Client: The target is a HigA family addiction module antidote protein from Dyella, possibly a single domain: MQLDNTAPLRDPGVVLRDDYLRPLAWSTRDLAQSSGVPAWLLRRIMKGAPLHAEEAFRLGVALRTSPFYWLALQARYDLWRFECELAQD
The starting binder is a nanobody, numbered sequentially rather than by an antibody scheme: QVQLQESGGGLEQPGGSLRLSCATSGVISSINFIGWYRQAPGKQRELVATFIGPDKILYADFVEGRFTISRDNAKNTVYLQMNGLRPEDTAVYYCHATRTGSGFEPPNHYWGQGTQVTVSS

Computed backbone of the complex, before any changes:
Amino acid sequence: MQLDNTAPLRDPGVVLRDDYLRPLAWSTRDLAQSSGVPAWLLRRIMKGAPLHAEEAFRLGVALRTSPFYWLALQARYDLWRFECELAQD
Amino acid sequence: QVQLQESGGGLEQPGGSLRLSCATSGVISSINFIGWYRQAPGKQRELVATFIGPDKILYADFVEGRFTISRDNAKNTVYLQMNGLRPEDTAVYYCHATRTGSGFEPPNHYWGQGTQVTVSS
Repeated sequence: MQLDNTAPLRDPGVVLRDDYLRPLAWSTRDLAQSSGVPAWLLRRIMKGAPLHAEEAFRLGVALRTSPFYWLALQARYDLWRFECELAQD
Repeated sequence: QVQLQESGGGLEQPGGSLRLSCATSGVISSINFIGWYRQAPGKQRELVATFIGPDKILYADFVEGRFTISRDNAKNTVYLQMNGLRPEDTAVYYCHATRTGSGFEPPNHYWGQGTQVTVSS
């Protein structure tokens, strides 16, 4: 298992914005309506706030992914961040 | 691999109608979203209408009930019925399909080559 710190890992909010909303040309309001996640929370997630189980489940239903997809992205990002912090020490 | 081919574009007068078709082929069993986008010169590509589930459809606000998306699964074809055409509907219309992500893999987005719709004034 190799961890590569030379390229920044994208948090789930960046994935949601850049891999889903932008190519689909969906507004945050469209996703809020289809998922049931409040628009204010979606905006915070896209700004880097952590994504939790309820959001993962609702996004999985709306975007037709496994809910584990979103949780795994969050976990991978958190571990990468921590490893980057350790490398600075 | 997914391939999309649009047809049915052309020149119409205001108030006229066109029906666009998108033939799909390749590995289509895993496509989650399929629909129509448009791009006018100098503007960003924008959603027109898309299936977001077997019986769920999302329409852009500017459609205002004038366009209807439909599908024929036996023919692997998605349609856009465009009524009440206006000059501002002039654009290249693209068929688009999405296979959403799994594991750590990003989603795949597939685009057709586009079909020109021109509404004269």
How does it sit?

Consultant: The binder's F33, I52 and L58 gather around target W26, while framework Y37 hydrogen-bonds to the backbone of target L24. CDR3 spreads over target D19, Y20 and Y69, and binder N32, F33 and T100 meet target R64. Every structure and outcome here is a model's prediction, plausible but unmeasured.

Client: Would you expect G53Y/T100D/F104G to help this binder engage the target?

Consultant: No, predicted engagement is about the same, so the starting design remains the template. The new tyrosine leans on target R64, but aspartate loses threonine's hydrogen bond to that residue's backbone, and glycine gives up target A72 and R76. The pose shifts, and fresh contacts with target Q33 and D19 may offset the losses.

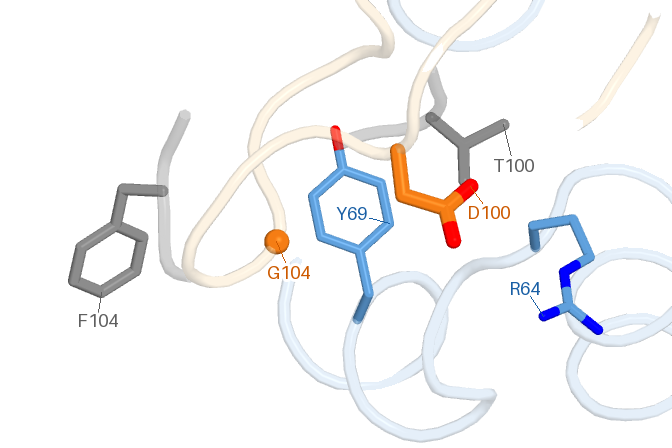
T100D and F104G near target R64 and Y69, with the old binder laid onto the new pose, old side chains gray, new ones orange and target residues blue. Throughout, dashed lines are the polar contacts of just the one model drawn; the text follows the consensus of the predictions, so the two can differ.

Client: Can you tell me how binding shifts, if at all, with E105V/P107V?

Consultant: It shifts sharply downward in the prediction. In the template, the backbone of binder E105 bonds to target Y69, and binder P107 rests on target D19 and Y20. The variant cannot be placed reliably; perhaps two branched valines distort the loop.

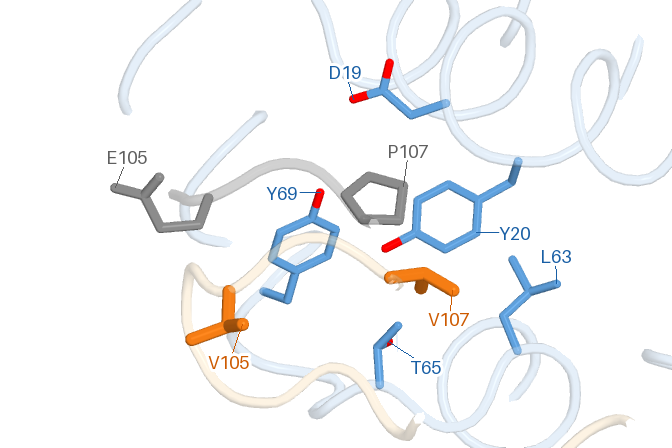
P107V and E105V with target D19, Y20, L63, T65 and Y69.

Client: Does I52L/L58F/P106Y weaken binding?

Consultant: Yes, it is predicted to, severely. Binder I52 and L58 originally lie against target W26, while P106 grazes target D19 and Y69. Reshaping all three leaves no dependable pose. Crowding is plausible, but no single change can be blamed.

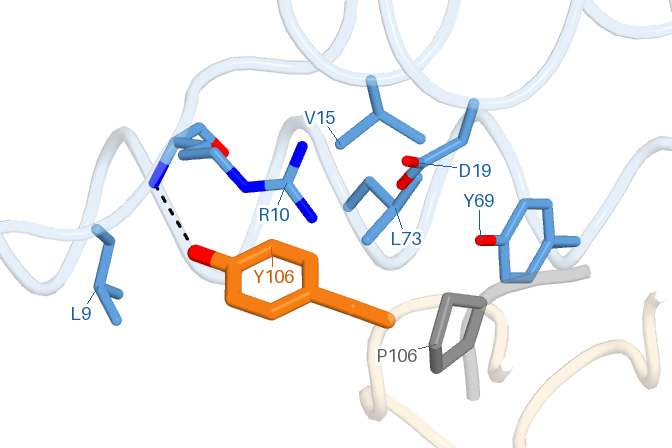
P106Y amid target residues including R10, D19 and Y69.

Client: Does T100S weaken or strengthen binding to the target?

Consultant: It strengthens predicted binding, and this variant becomes the template. Serine keeps the hydrogen bond to target R64's backbone but, lacking threonine's methyl, leaves target Y20. Binder I52 gains a backbone hydrogen bond to target R64 and F104 reaches target L73, although binder G101 and H109 lose hydrogen bonds. The benefit may come from this resettling more than from serine itself.

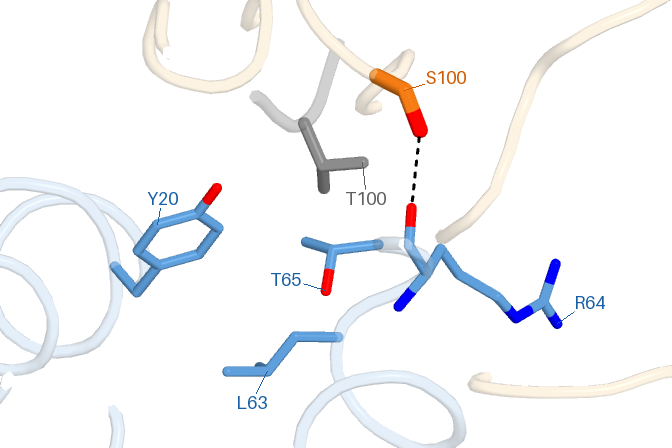
T100S beside target Y20, L63, R64 and T65.

Client: What's the verdict on F104W/P107F/N108Q?

Consultant: Favourable: modelled binding improves, making this the template. Where proline met only target Y20, phenylalanine also reaches L24, L63 and R64, a largely hydrophobic patch suited to a broad ring. Tryptophan keeps target Y69, A72 and L73, position 108 stays uninvolved, and binder S100 loses its hydrogen bond. P107F is an appealing explanation, but no variant isolates it.

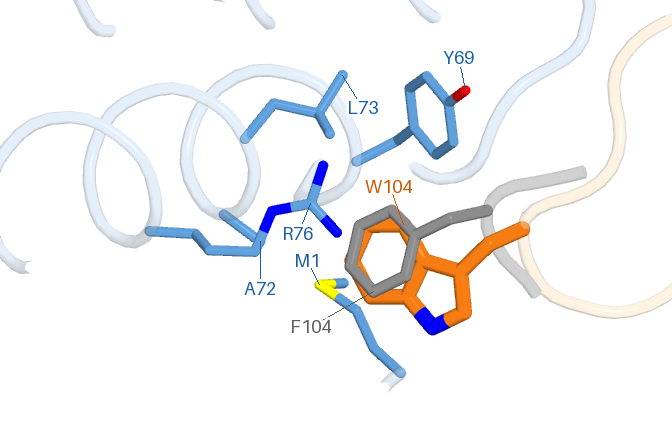
F104W with target M1, Y69, A72, L73 and R76.

Client: Can you tell me whether binding gets worse or better with L58F/E105D?

Consultant: Much worse, the prediction says. Binder L58 fits against target W26 and Q33, whereas E105 only skims target Y20. The variant has no trustworthy pose. A rigid ring may fit poorly in leucine's place, though the shorter acid could also disturb CDR3.

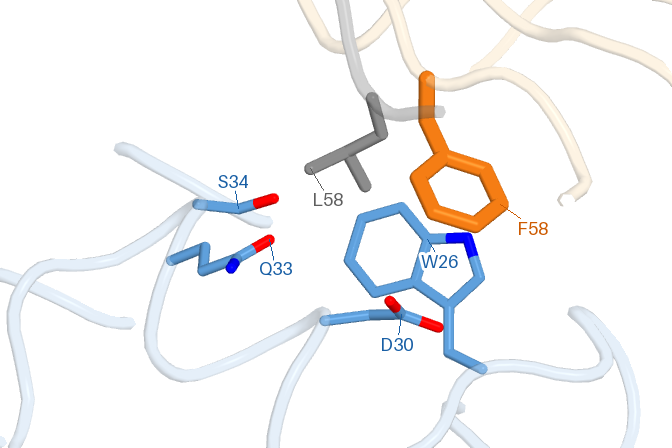
L58F beside target W26, D30, Q33 and S34.

Client: Would you expect I28T/N32S/S100T to help engagement?

Consultant: No, computed engagement seems unaffected, and the template stays. Binder position 28 makes no lasting contact either way, serine at 32 eases away from target R64, and either residue at 100 only brushes that arginine. Binder W104 loses target L73. These contacts appear peripheral in this template.

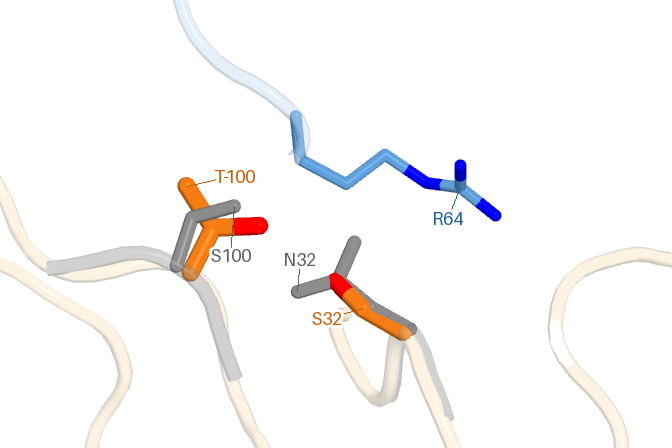
N32S and S100T near target R64.

Client: How does binding shift, if at all, with G53F?

Consultant: It is predicted to shift downward. The ring presses on target R64, which glycine scarcely reached, but binder I52 loses its backbone bond to that arginine, probably a poor trade. The earlier G53Y came with other changes, in a template without that bond to lose.

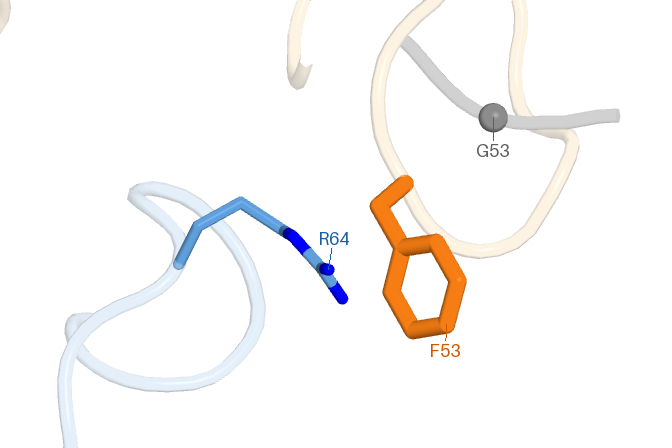
G53F next to target R64.

Client: Does P106K weaken binding?

Consultant: Yes, modelled binding falls steeply. Proline nestles against target D19 and Y20. Lysine forms a salt bridge with D19, but leaves Y20 and brings its positive charge near target R10. Binder I52 also loses its backbone bond. Repulsion and the loss of proline's rigidity may outweigh the new ion pair.

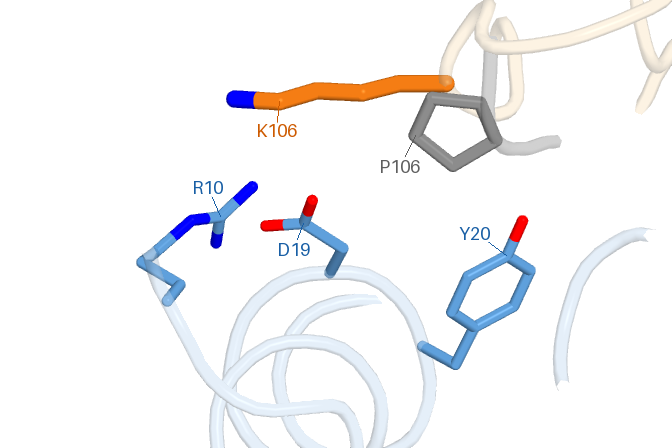
P106K among target R10, D19 and Y20.

Client: Does T50L/G53F/W104L weaken or strengthen binding?

Consultant: It greatly weakens predicted binding. The variant adds bulk where the binder lightly met target W26 and R64, and removes the ring covering target Y69, A72 and L73. No reliable pose emerges. G53F is unfavourable alone, but the others' share is unknown.

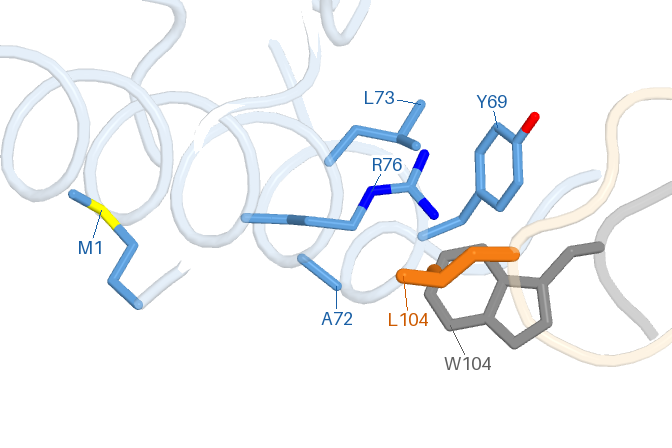
W104L with target M1, Y69, A72, L73 and R76.

Client: What's the verdict on F33I?

Consultant: Unfavourable, with far weaker binding expected. Isoleucine still touches target L24 and W26, yet binder I52 loses its bond to target R64, binder F107 leaves that arginine, and binder L58 leaves target Q33. The flat ring presumably seats the surrounding interface in a way a smaller, branched side chain cannot.

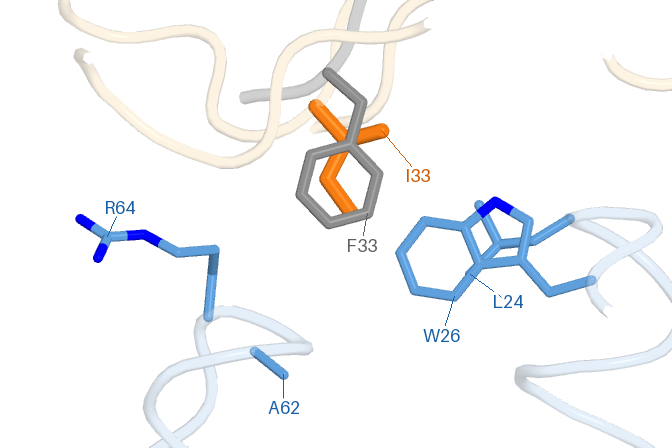
F33I beside target L24, W26, A62 and R64.

Client: Does binding get worse or better with F33I/I52W/L58Y?

Consultant: Far worse, going by the model. All three template residues touch target W26, and replacing them leaves the binder's placement uncertain. F33I alone is already costly, and two large aromatics, which may crowd this patch, do not rescue it.

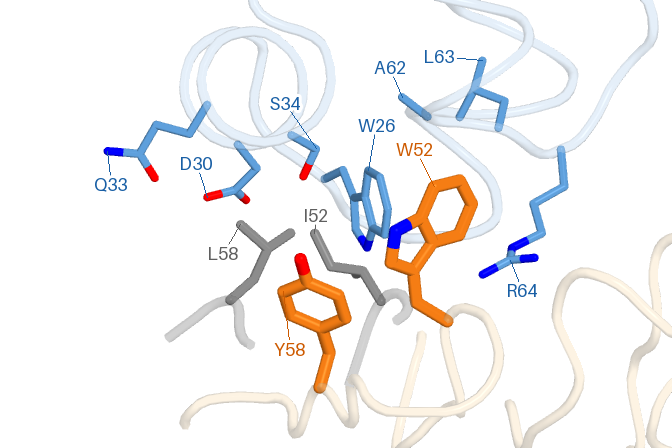
I52W and L58Y with target residues including W26, Q33, S34 and R64.

Client: Would you expect S100Y/F107M to help engagement?

Consultant: No, it is expected to hinder it. Tyrosine sits more fully against target R64 than serine did, but methionine holds only target Y20 and L24, surrendering L63 and R64. That fits a need for an aromatic ring at binder 107, although tyrosine's bulk could contribute.

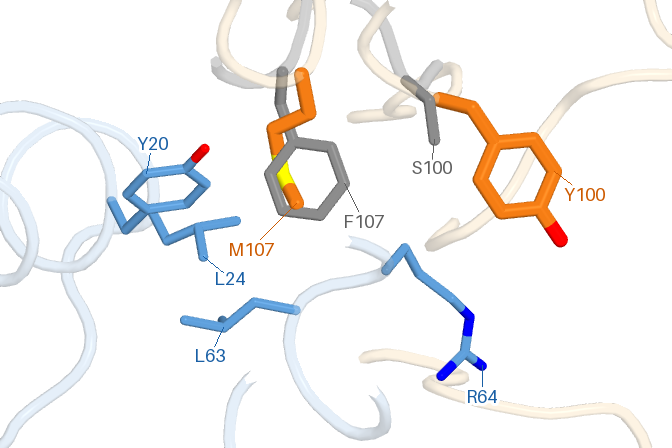
F107M and S100Y with target Y20, L24, L63 and R64.

Client: Could you say how binding shifts, if at all, with N32S/G101I?

Consultant: Predicted binding shifts upward, and this becomes the template. Serine loosens contact with target R64, and position 101 has no persistent contact before or after, so direct contacts don't explain it. Nearby, binder G103 gains a backbone-to-backbone hydrogen bond with target S66, and W104 moves from target A72 and L73 to S66 and F68. Replacing a flexible glycine may reshape CDR3, though G101I is never tried alone.

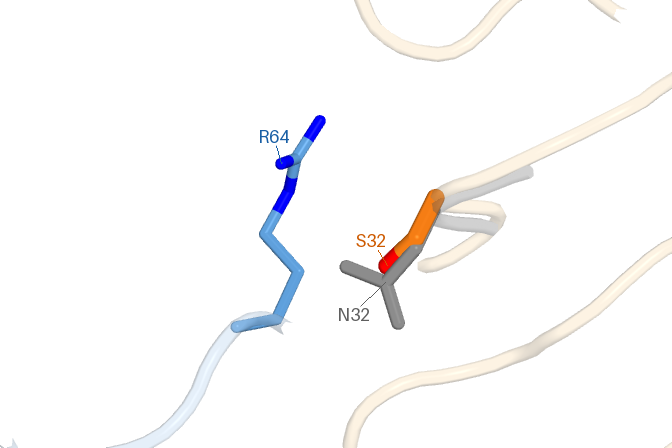
N32S near target R64.

Client: Does E105Q weaken binding?

Consultant: No, computed binding looks unaffected, and the template keeps E105. Both residues hydrogen-bond to target Y20 through their backbone, which probably explains why the charge matters little.

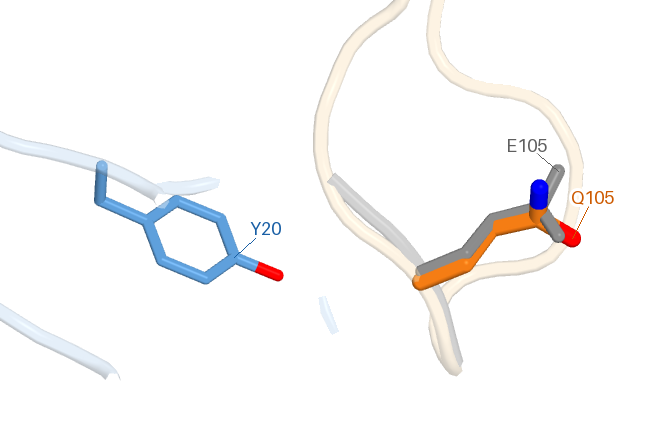
E105Q beside target Y20.

Client: Does S32P/G103L/W104T weaken or strengthen binding?

Consultant: It weakens it drastically in the model. Proline adds contact with target R64, and leucine lies on target T65 and S66 while keeping the backbone bond. But threonine retains only target Y69, losing tryptophan's hold on S66 and F68, and binder I52 and E105 lose their backbone bonds. Removing the ring is a plausible cause, though not an isolated one.

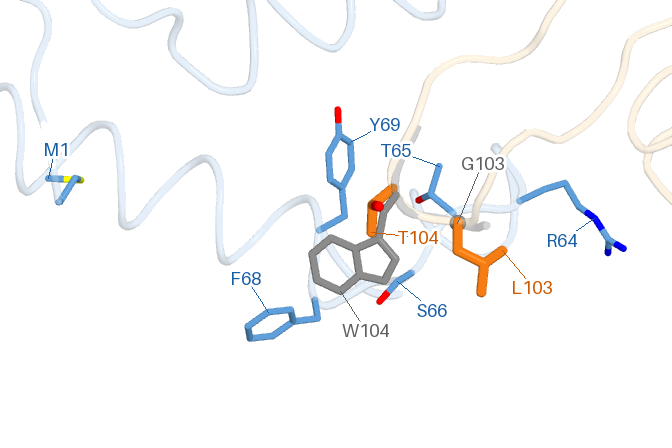
G103L and W104T with target residues including T65, S66, F68 and Y69.

Client: What's the verdict on S100T/G103P/W104F?

Consultant: Neutral. Predicted binding is essentially unchanged, so the template stays. Phenylalanine covers target S66, F68 and Y69 as tryptophan does, suggesting a smaller aromatic suffices. Proline preserves the backbone bond to target S66 and adds contact with T65, while threonine settles against target R64, with no net benefit.

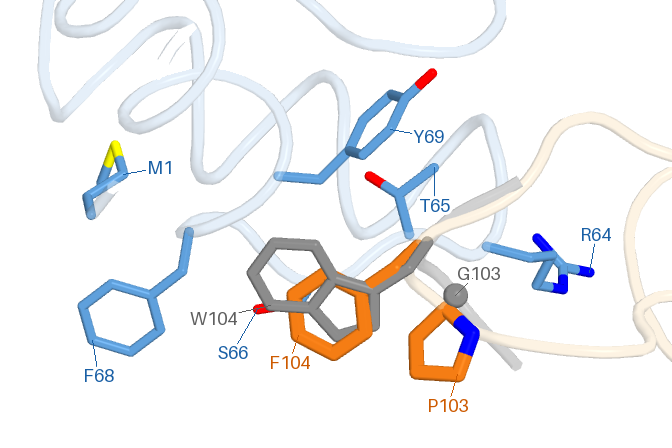
W104F and G103P with target residues including T65, S66, F68 and Y69.

Client: Which design comes out best overall?

Consultant: The one carrying N32S/T100S/G101I/F104W/P107F/N108Q. Its interface is confidently modelled, and it is predicted to bind far better than the start: QVQLQESGGGLEQPGGSLRLSCATSGVISSISFIGWYRQAPGKQRELVATFIGPDKILYADFVEGRFTISRDNAKNTVYLQMNGLRPEDTAVYYCHATRSISGWEPFQHYWGQGTQVTVSS

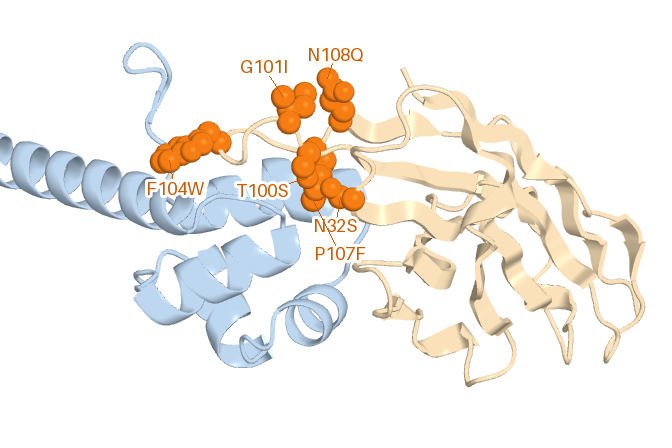
The whole final complex, with the target pale blue, the binder pale orange and side chains that differ from the start as orange spheres.

Client: So what does this target want from a binder?

Consultant: The predictions favor a close hydrophobic fit around target L24 and W26, using the binder's aromatic F33 and Y37 and aliphatic I52 and L58. In CDR3 they favor proline at 106 against target D19 and Y20, phenylalanine at 107 across target Y20, L24, L63 and R64, and an aromatic at 104 over target S66, F68 and Y69.

They also favor hydrogen bonds from the binder's backbone at 52, 103 and 105 to target R64, S66 and Y20, respectively. In the final model, binder K56 bonds to target S34's backbone and binder D61 forms a salt bridge with target R29, though no variant changes either.

Similar small residues appear tolerated at binder 32 and 100, as does glutamine at 105. The predictions argue against isoleucine at 33, lysine at 106 near target R10, and bulk at 53 that displaces I52's backbone bond. Less certainly, because those changes come in combinations, they disfavor aromatics at 52 or 58 and removing the rings at 104 and 107 from the final interface.